Editing a nanobody against an EthD domain-containing protein

The target is an EthD domain-containing protein from Actinomycetes: MSYQISVCYGTPDDPAAFDEYYRTTHVPLAAKVPGLAGLSWGKCRSLDGSEPQFYAVAQLRFATEADLQQALASPEMKAAGKDVRNFATGGASMFVQQLESPLS

The starting binder is a nanobody (VHH): QVQLQESGGGLVQAGGSLRLSCAASGHTSHIEAMGWFRQAPGKEREFVGAIRWSGGSTSYADSVKDRFTISRDNAKNTVYLEMNNLKPEDTAVYYCAATDSFYSAYYLAKQYDYWGQGTQVTVSS

Predicted complex (target, then binder):
Amino acid sequence: MSYQISVCYGTPDDPAAFDEYYRTTHVPLAAKVPGLAGLSWGKCRSLDGSEPQFYAVAQLRFATEADLQQALASPEMKAAGKDVRNFATGGASMFVQQLESPLS
Amino acid sequence: QVQLQESGGGLVQAGGSLRLSCAASGHTSHIEAMGWFRQAPGKEREFVGAIRWSGGSTSYADSVKDRFTISRDNAKNTVYLEMNNLKPEDTAVYYCAATDSFYSAYYLAKQYDYWGQGTQVTVSS
């Protein structure tokens, strides 16, 4: 089984500034989190063309619960979390999943 | 820089109630969450509960769930811990803590940078 932290960002005041800052500053900070099995993010689009519920979503993946817990306790996670106020003007929400993989 | 000061501790009989306060001062605009921890003599510091600064969502340790309530004063930088149906095992020094990190797992003491000096709660049987 694997574990994932998802971070959902609301529409920022300045989408272009969000995109640049996130890519060039925030992602490098998040990449320092120990035990990552994967890190991905992307801007959202609704299937019907309307404004999506979230502007962007990021995923931090971990192979084990122990890796997840080490990451959550890490100074690197704390540092990345302190950076959120520098770009997430539309807010953010965060949650954890234990992933089920029925096709594997 | 955030300074935290607990108050409201004291002696109470089992089954009683007590309300702790934690006043935050300094650079409080960056606070993301505040938490309560406690430490009994000879034991490790343990999580009691936390409140997210914006939105006010709360979480609690299983041992105090349904007996303790965390709330926040909308107009002030003050968080409360309302303790009901107190038991002798709730006897401890209670600490208030604050973090300015969004990604913190709020049950982990390591994720808090700012700590109060603590207030003693003693529950007699």
């Amino acid at each position: 089984m694997s574990y994932q932290i998802s971070v959902c960002y609301g529409t920022p005041d300045d989408p272009a500034a969000f995109d640049e800052y996130y890519r060039t500053t925030h992602v490098p900070l998040a990449a320092k989190v120990p035990g990552l099995a994967g890190l991905s993010w992307g801007k959202c689009r609704s299937l019907d063309g309307s404004e999506p519920q979230f502007y962007a979503v990021a995923q931090l993946r971990f192979a084990t619960e122990a890796d997840l817990q080490q990451a959550l306790a890490s100074p690197e996670m704390k540092a990345a979390g302190k950076d959120v106020r520098n770009f997430a003007t539309g807010g953010a929400s965060m949650f954890v999943q234990q992933l089920e993989s029925p096709l594997s | 820089q955030v300074q935290l000061q607990e108050s409201g501790g004291g002696l109470v009989q089992a089954g009683g109630s007590l309300r702790l306060s934690c006043a935050a001062s300094g650079h409080t605009s960056h606070i993301e969450a505040m938490g309560w921890f406690r430490q009994a003599p000879g034991k490790e510091r343990e999580f009691v509960g936390a409140i997210r600064w914006s939105g006010g969502s709360t979480s609690y340790a299983d041992s105090v769930k349904d007996r303790f309530t965390i709330s926040r004063d909308n107009a002030k930088n003050t968080v409360y811990l309302e303790m009901n149906n107190l038991k002798p095992e709730d006897t401890a020094v209670y600490y208030c803590a604050a973090t300015d990190s969004f990604y913190s797992a709020y049950y982990l003491a390591k994720q808090y940078d700012y700590w109060g000096q603590g207030t003693q709660v003693t529950v007699s049987s």

Residues are numbered sequentially along each chain, without an antibody numbering scheme. The site on the target combines helix residues (H26, Q69, L72, A73, M77, K78, A80, G81, K82, V84 and R85), strand residues (V7, Y9, A92, S93 and M94) and the loop residue S74. The nanobody meets it mainly through CDR3, between positions 100 and 113, while H30 of CDR1 rests against target R85.

None of these binders has been made or assayed, so structures and outcomes are all predictions. Each variant is built on, and compared with, the best design so far, called the parent sequence.

The first variant, A105K/K110G, ranks lower than the starting design. Binder A105 lies against target L72, and lysine keeps that contact while reaching A73 and hydrogen bonding to Q69. Position 110 bonds to target K78 through its backbone, which glycine preserves. Elsewhere, binder Y103 stops packing against target H26, and binder Q111 loses its hydrogen bond to the backbone of target L72. These losses may outweigh the new contacts.

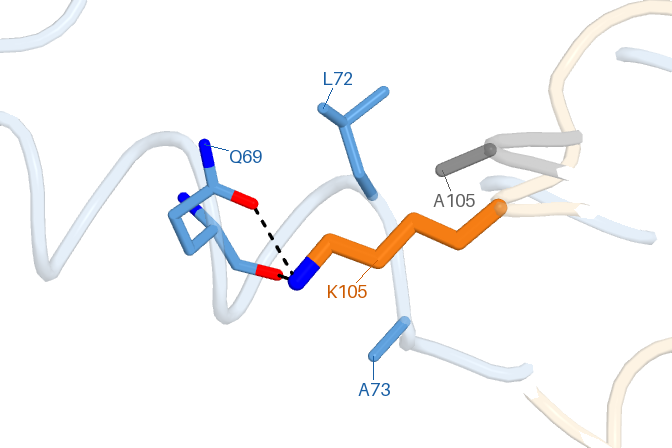
A105K beside target Q69, L72 and A73, with the old side chain gray, the new one orange and the target's residues blue. Only one of the repeated predictions is pictured each time, with dashes for its possible hydrogen bonds; the text counts only contacts that most of the models share.

D113Y underperforms by a wide margin in silico. The aspartate forms salt bridges with target K78 and K82, whereas the tyrosine variant cannot be placed reliably on the target. A bulky, neutral ring is probably a poor substitute for a negative charge beside these lysines.

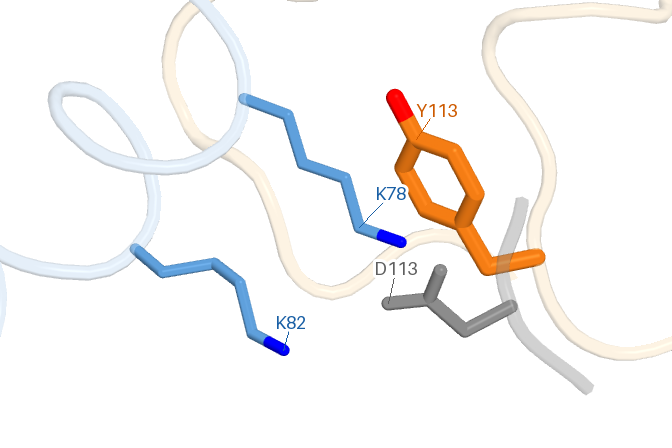
D113Y with target K78 and K82.

S101L is far inferior by the score. The serine sits against target K78 and G81 and hydrogen bonds to the K78 backbone. With leucine there is no dependable model of the complex. Leucine has no hydroxyl, and it may be too large to sit so close to the helix.

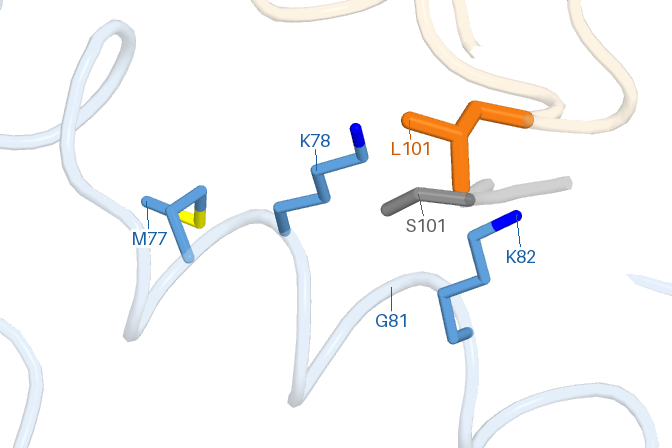
S101L with target M77, K78, G81 and K82.

D100E/S104A ranks higher and becomes the parent sequence. Binder D100 makes salt bridges with target K82 and R85, plus a backbone hydrogen bond to R85, while the longer glutamate retains only the packing against K82. Position 104 has no lasting contact as either residue, and binder F102 loses its packing against target G81. The contacts do not explain the gain, and neither edit can be credited alone.

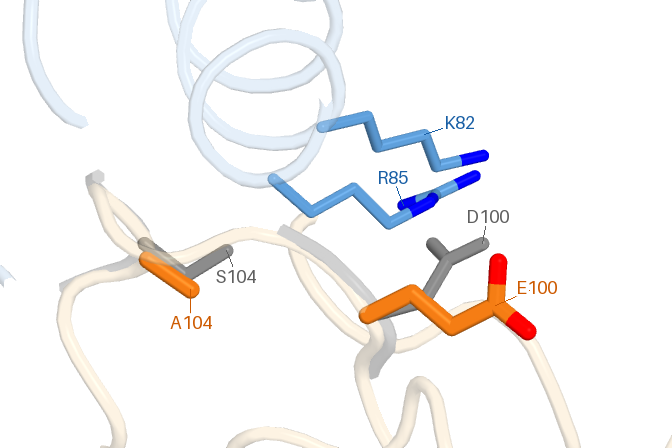
D100E/S104A with target K82 and R85.

With A105F/L108F, the design ranks far lower. In the parent sequence, A105 grazes target L72, and L108 lies against L72 and A73. The variant yields no trustworthy binding geometry. The added rings may crowd this stretch of helix, although either one could be responsible.

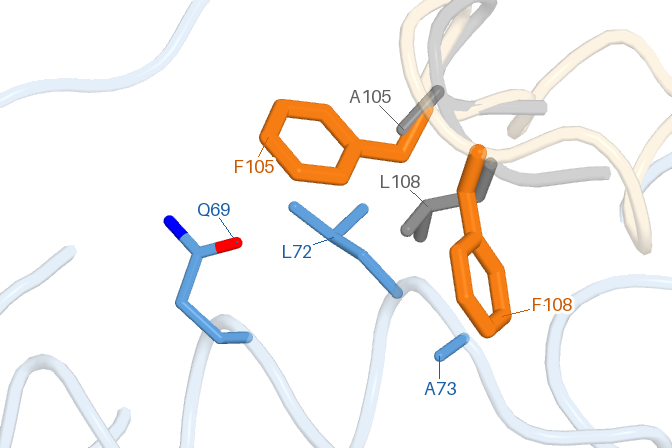
A105F/L108F with target Q69, L72 and A73.

F102L underperforms the parent sequence in silico. The phenylalanine spans target V84, A92, S93 and M94, and its backbone hydrogen bonds to that of G81. Leucine holds on to that bond and to V84 and A92, but no longer covers S93 or M94. A flat ring seems to fit this patch better than a shorter, branched chain.

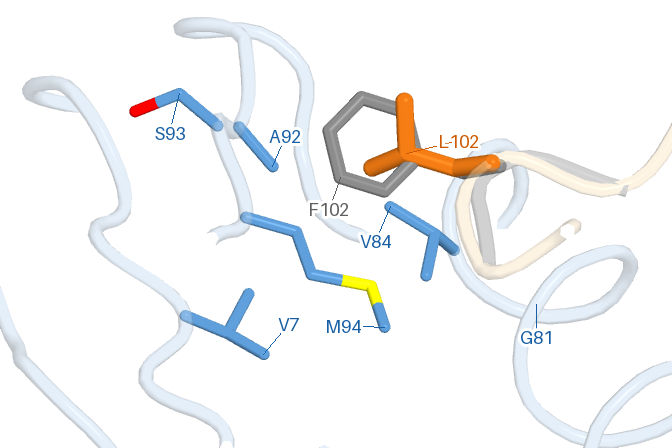
F102L with target G81, V84, A92, S93 and M94.

K110E is superior by the score and is carried forward with D100E/S104A. Both residues make the same backbone hydrogen bond to target K78, so no new contact accounts for the gain. Longer-range electrostatics is a plausible cause, since target K78, K82 and R85 are positively charged and the edit turns a like charge into an opposite one.

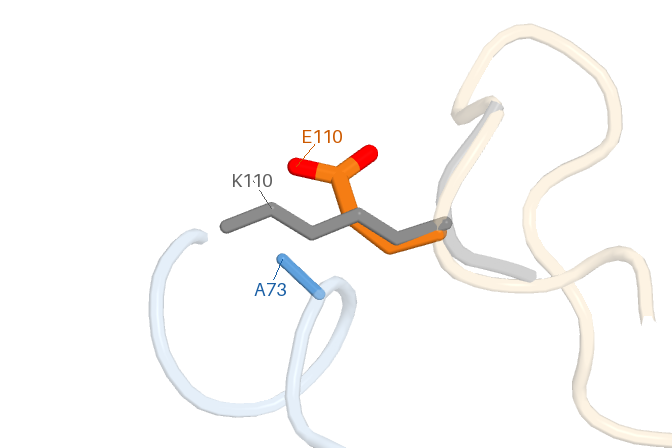
K110E with target A73.

Y112R ranks far below the new parent sequence. The tyrosine only brushes target K78, yet with arginine the binding arrangement becomes uncertain. So light a contact explains little. Arginine may be repelled by the target's lysine, or the tyrosine may help hold CDR3 in shape.

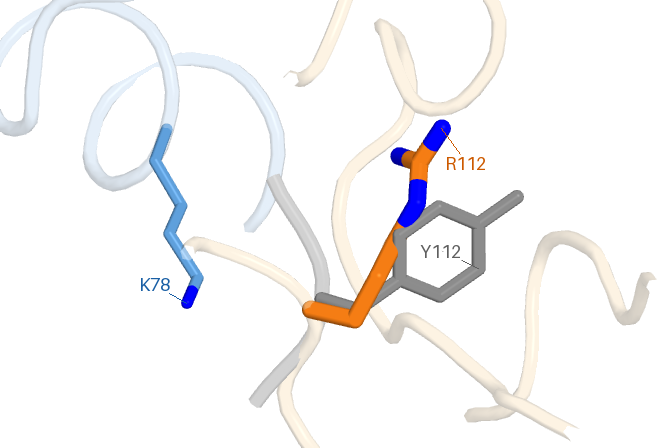
Y112R with target K78.

S101T underperforms heavily in silico. Threonine still lies against target K78 and G81, but despite having a hydroxyl it loses the hydrogen bond to the K78 backbone. Binder Y103 also loses its packing and hydrogen bond with target H26, and binder H30 its hydrogen bond to target R85. Even an extra methyl group here appears enough to shift how the nanobody sits.

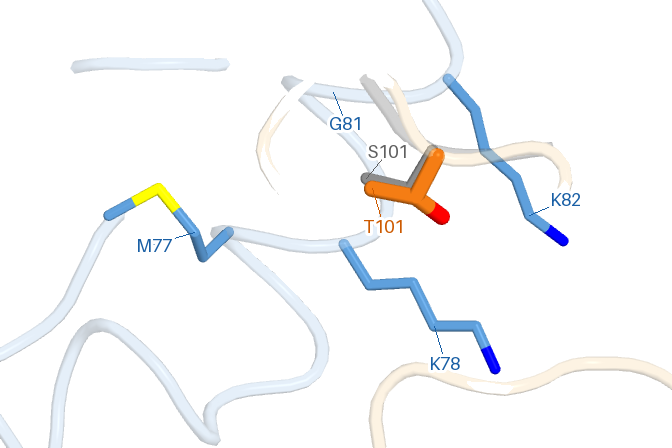
S101T with target M77, K78, G81 and K82.

F102Y/L108R is inferior by the score. Tyrosine 102 keeps the backbone bond to target G81 and the contacts with V84 and A92, but gives up S93. Arginine 108 stays on target A73 and trades the L72 contact for a hydrogen bond to Q69. Binder A105, E110 and D113 gain packing against target L72, A73 and K82 respectively, while binder S101 loses its bond to the target K78 backbone. The extra packing apparently fails to compensate, and the effects of the two edits cannot be separated.

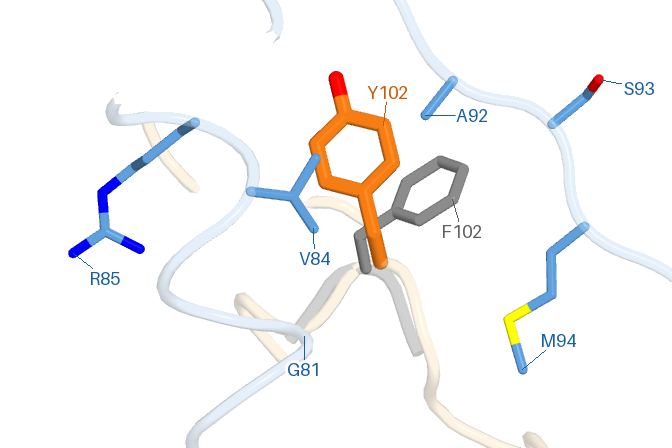
F102Y with target G81, V84, R85, A92, S93 and M94.

The Y107E variant ranks lower. In the parent sequence the tyrosine skims target Q69 and L72, and glutamate makes no persistent contact. The ring may contribute through that light touch or by supporting the loop. Added negative charge evidently does not help everywhere.

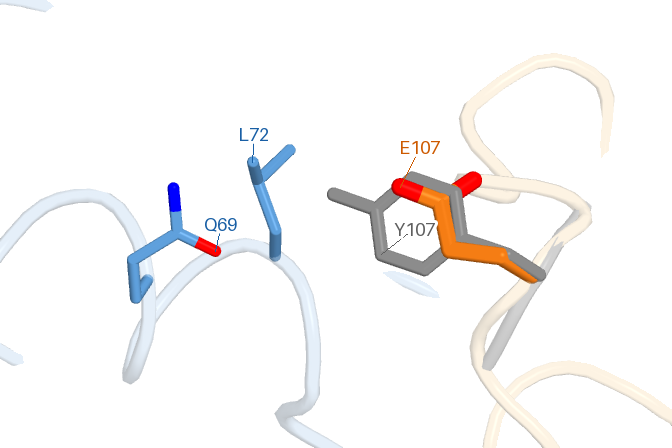
Y107E with target Q69 and L72.

S101G ranks far lower than the parent sequence. Glycine loses the serine's hydrogen bond and close packing, leaving only glancing contact with target G81 and K82, although binder E110 gains a contact with target A73. Taken with leucine and threonine, this suggests that position 101 needs both a small size and a well-placed hydroxyl.

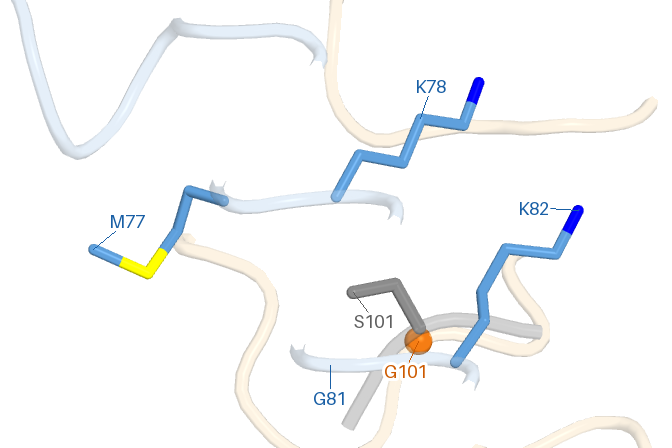
S101G with target M77, K78, G81 and K82.

S101V/Y107G is inferior by the score, and the gap is large. Valine touches target K78, G81 and K82 but cannot make the serine's hydrogen bond, and glycine 107 loses the tyrosine's faint contacts. Binder Y103 picks up target S93 while losing V7 and its hydrogen bonds to Y9 and H26. The resemblance to S101T suggests that branching at 101 displaces Y103, though Y107G may share the cost.

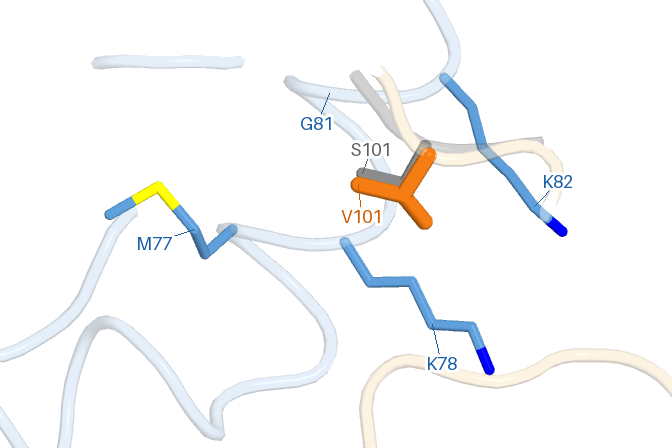
S101V with target M77, K78, G81 and K82.

Y106L outperforms the parent sequence in silico and joins the retained edits. Neither tyrosine nor leucine touches the target consistently, so the contacts offer no explanation. An effect on the conformation of CDR3 is one possibility.

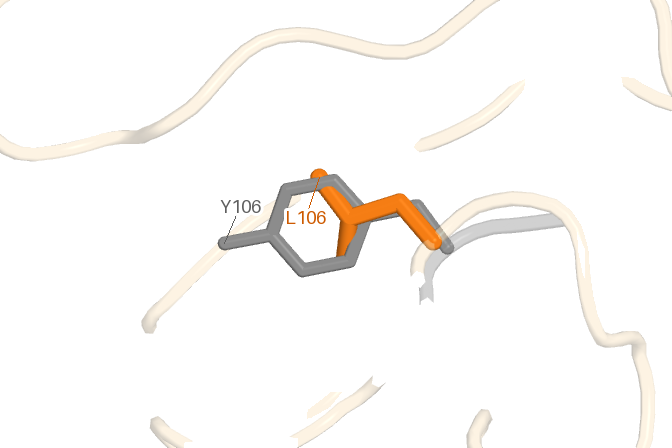
Y106L, with no target residue near enough to be drawn.

Y103F/E110D ranks far lower. Binder Y103 nestles among target V7, H26, M77, A80, G81, V84 and M94 and hydrogen bonds to Y9 and H26. Phenylalanine keeps most of the packing but loses both bonds and the H26 contact. Aspartate 110 preserves the backbone bond to target K78. Binder F102 gains packing against target G81 and binder Y107 a hydrogen bond to target Q69, while binder Q111 slips off target K78. The missing hydroxyl is the likeliest cause, although this variant does not isolate it.

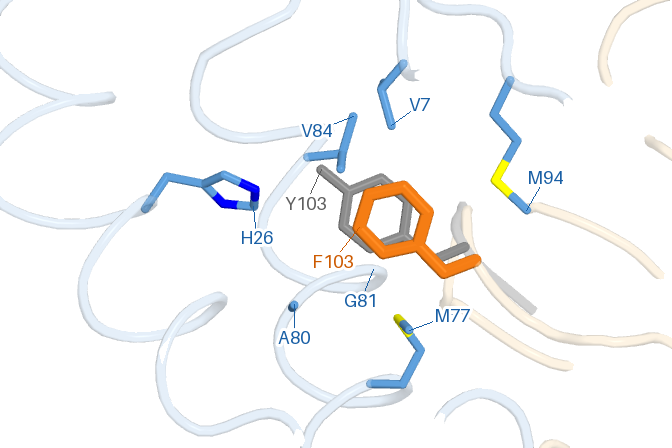
Y103F with target V7, H26, M77, A80, G81, V84 and M94.

D113N underperforms in silico. Asparagine is about the size of aspartate but neutral, and the salt bridges to target K78 and K82 give way to a marginal contact with K78. Binder E100 forms a salt bridge with target K82 instead, without making up the difference. Together with D113Y, this points to charge as what matters at 113.

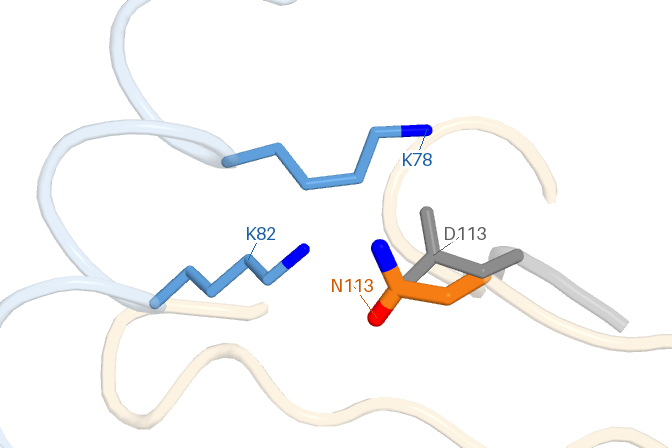
D113N with target K78 and K82.

Y103V/Y107D is far inferior to the parent sequence by the score. Of all the contacts made by tyrosine 103, valine keeps only target M77. Aspartate 107 loses the light touch on target Q69 and L72, while binder F102 gains target M94. Valine probably leaves the pocket largely empty, and the result for Y107E suggests that an acid at 107 adds to the loss.

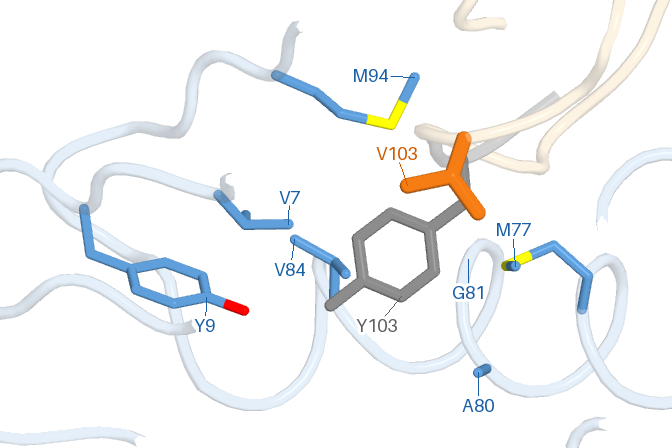
Y103V with target V7, Y9, M77, A80, G81, V84 and M94.

The best design overall carries D100E/S104A/Y106L/K110E. It ranks far higher than the starting nanobody, and its interface is predicted with confidence.

Its sequence is: QVQLQESGGGLVQAGGSLRLSCAASGHTSHIEAMGWFRQAPGKEREFVGAIRWSGGSTSYADSVKDRFTISRDNAKNTVYLEMNNLKPEDTAVYYCAATESFYAALYLAEQYDYWGQGTQVTVSS

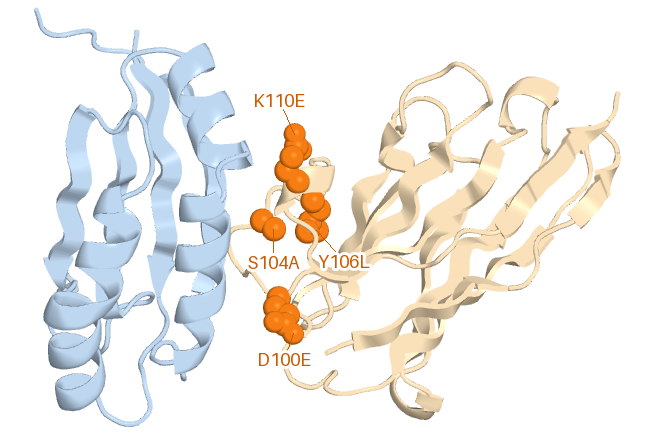
The final complex, with the target pale blue, the binder pale orange and the side chains that differ from the start as orange spheres.

Against this target, the predictions favor a CDR3 built around S101, F102 and Y103. Position 101 is best as serine, small enough to lie against the helix and able to bond to the backbone of target K78. Position 102 is best as phenylalanine, covering target V84, A92 and S93. Position 103 appears to need tyrosine, whose ring fills a mostly hydrophobic pocket while its hydroxyl reaches target Y9 and H26.

Around this core, the predictions favor aspartate at 113, paired with target K78 and K82, and glutamate over lysine at 110. The best model also keeps binder L108 against target L72 and A73, binder Q111 bonded to the backbone of target L72, A73 and S74, and binder H30 on target R85. The predicted gains come from positions whose side chains end up with little or no direct contact, including leucine at 106 and the E100/A104 pair.

The changes to avoid, on these predictions, are enlarging, branching or removing the side chain at 101, replacing the aromatic residues at 102 and 103, neutralizing 113, and placing an acid at 107, arginine at 112 or phenylalanines at both 105 and 108.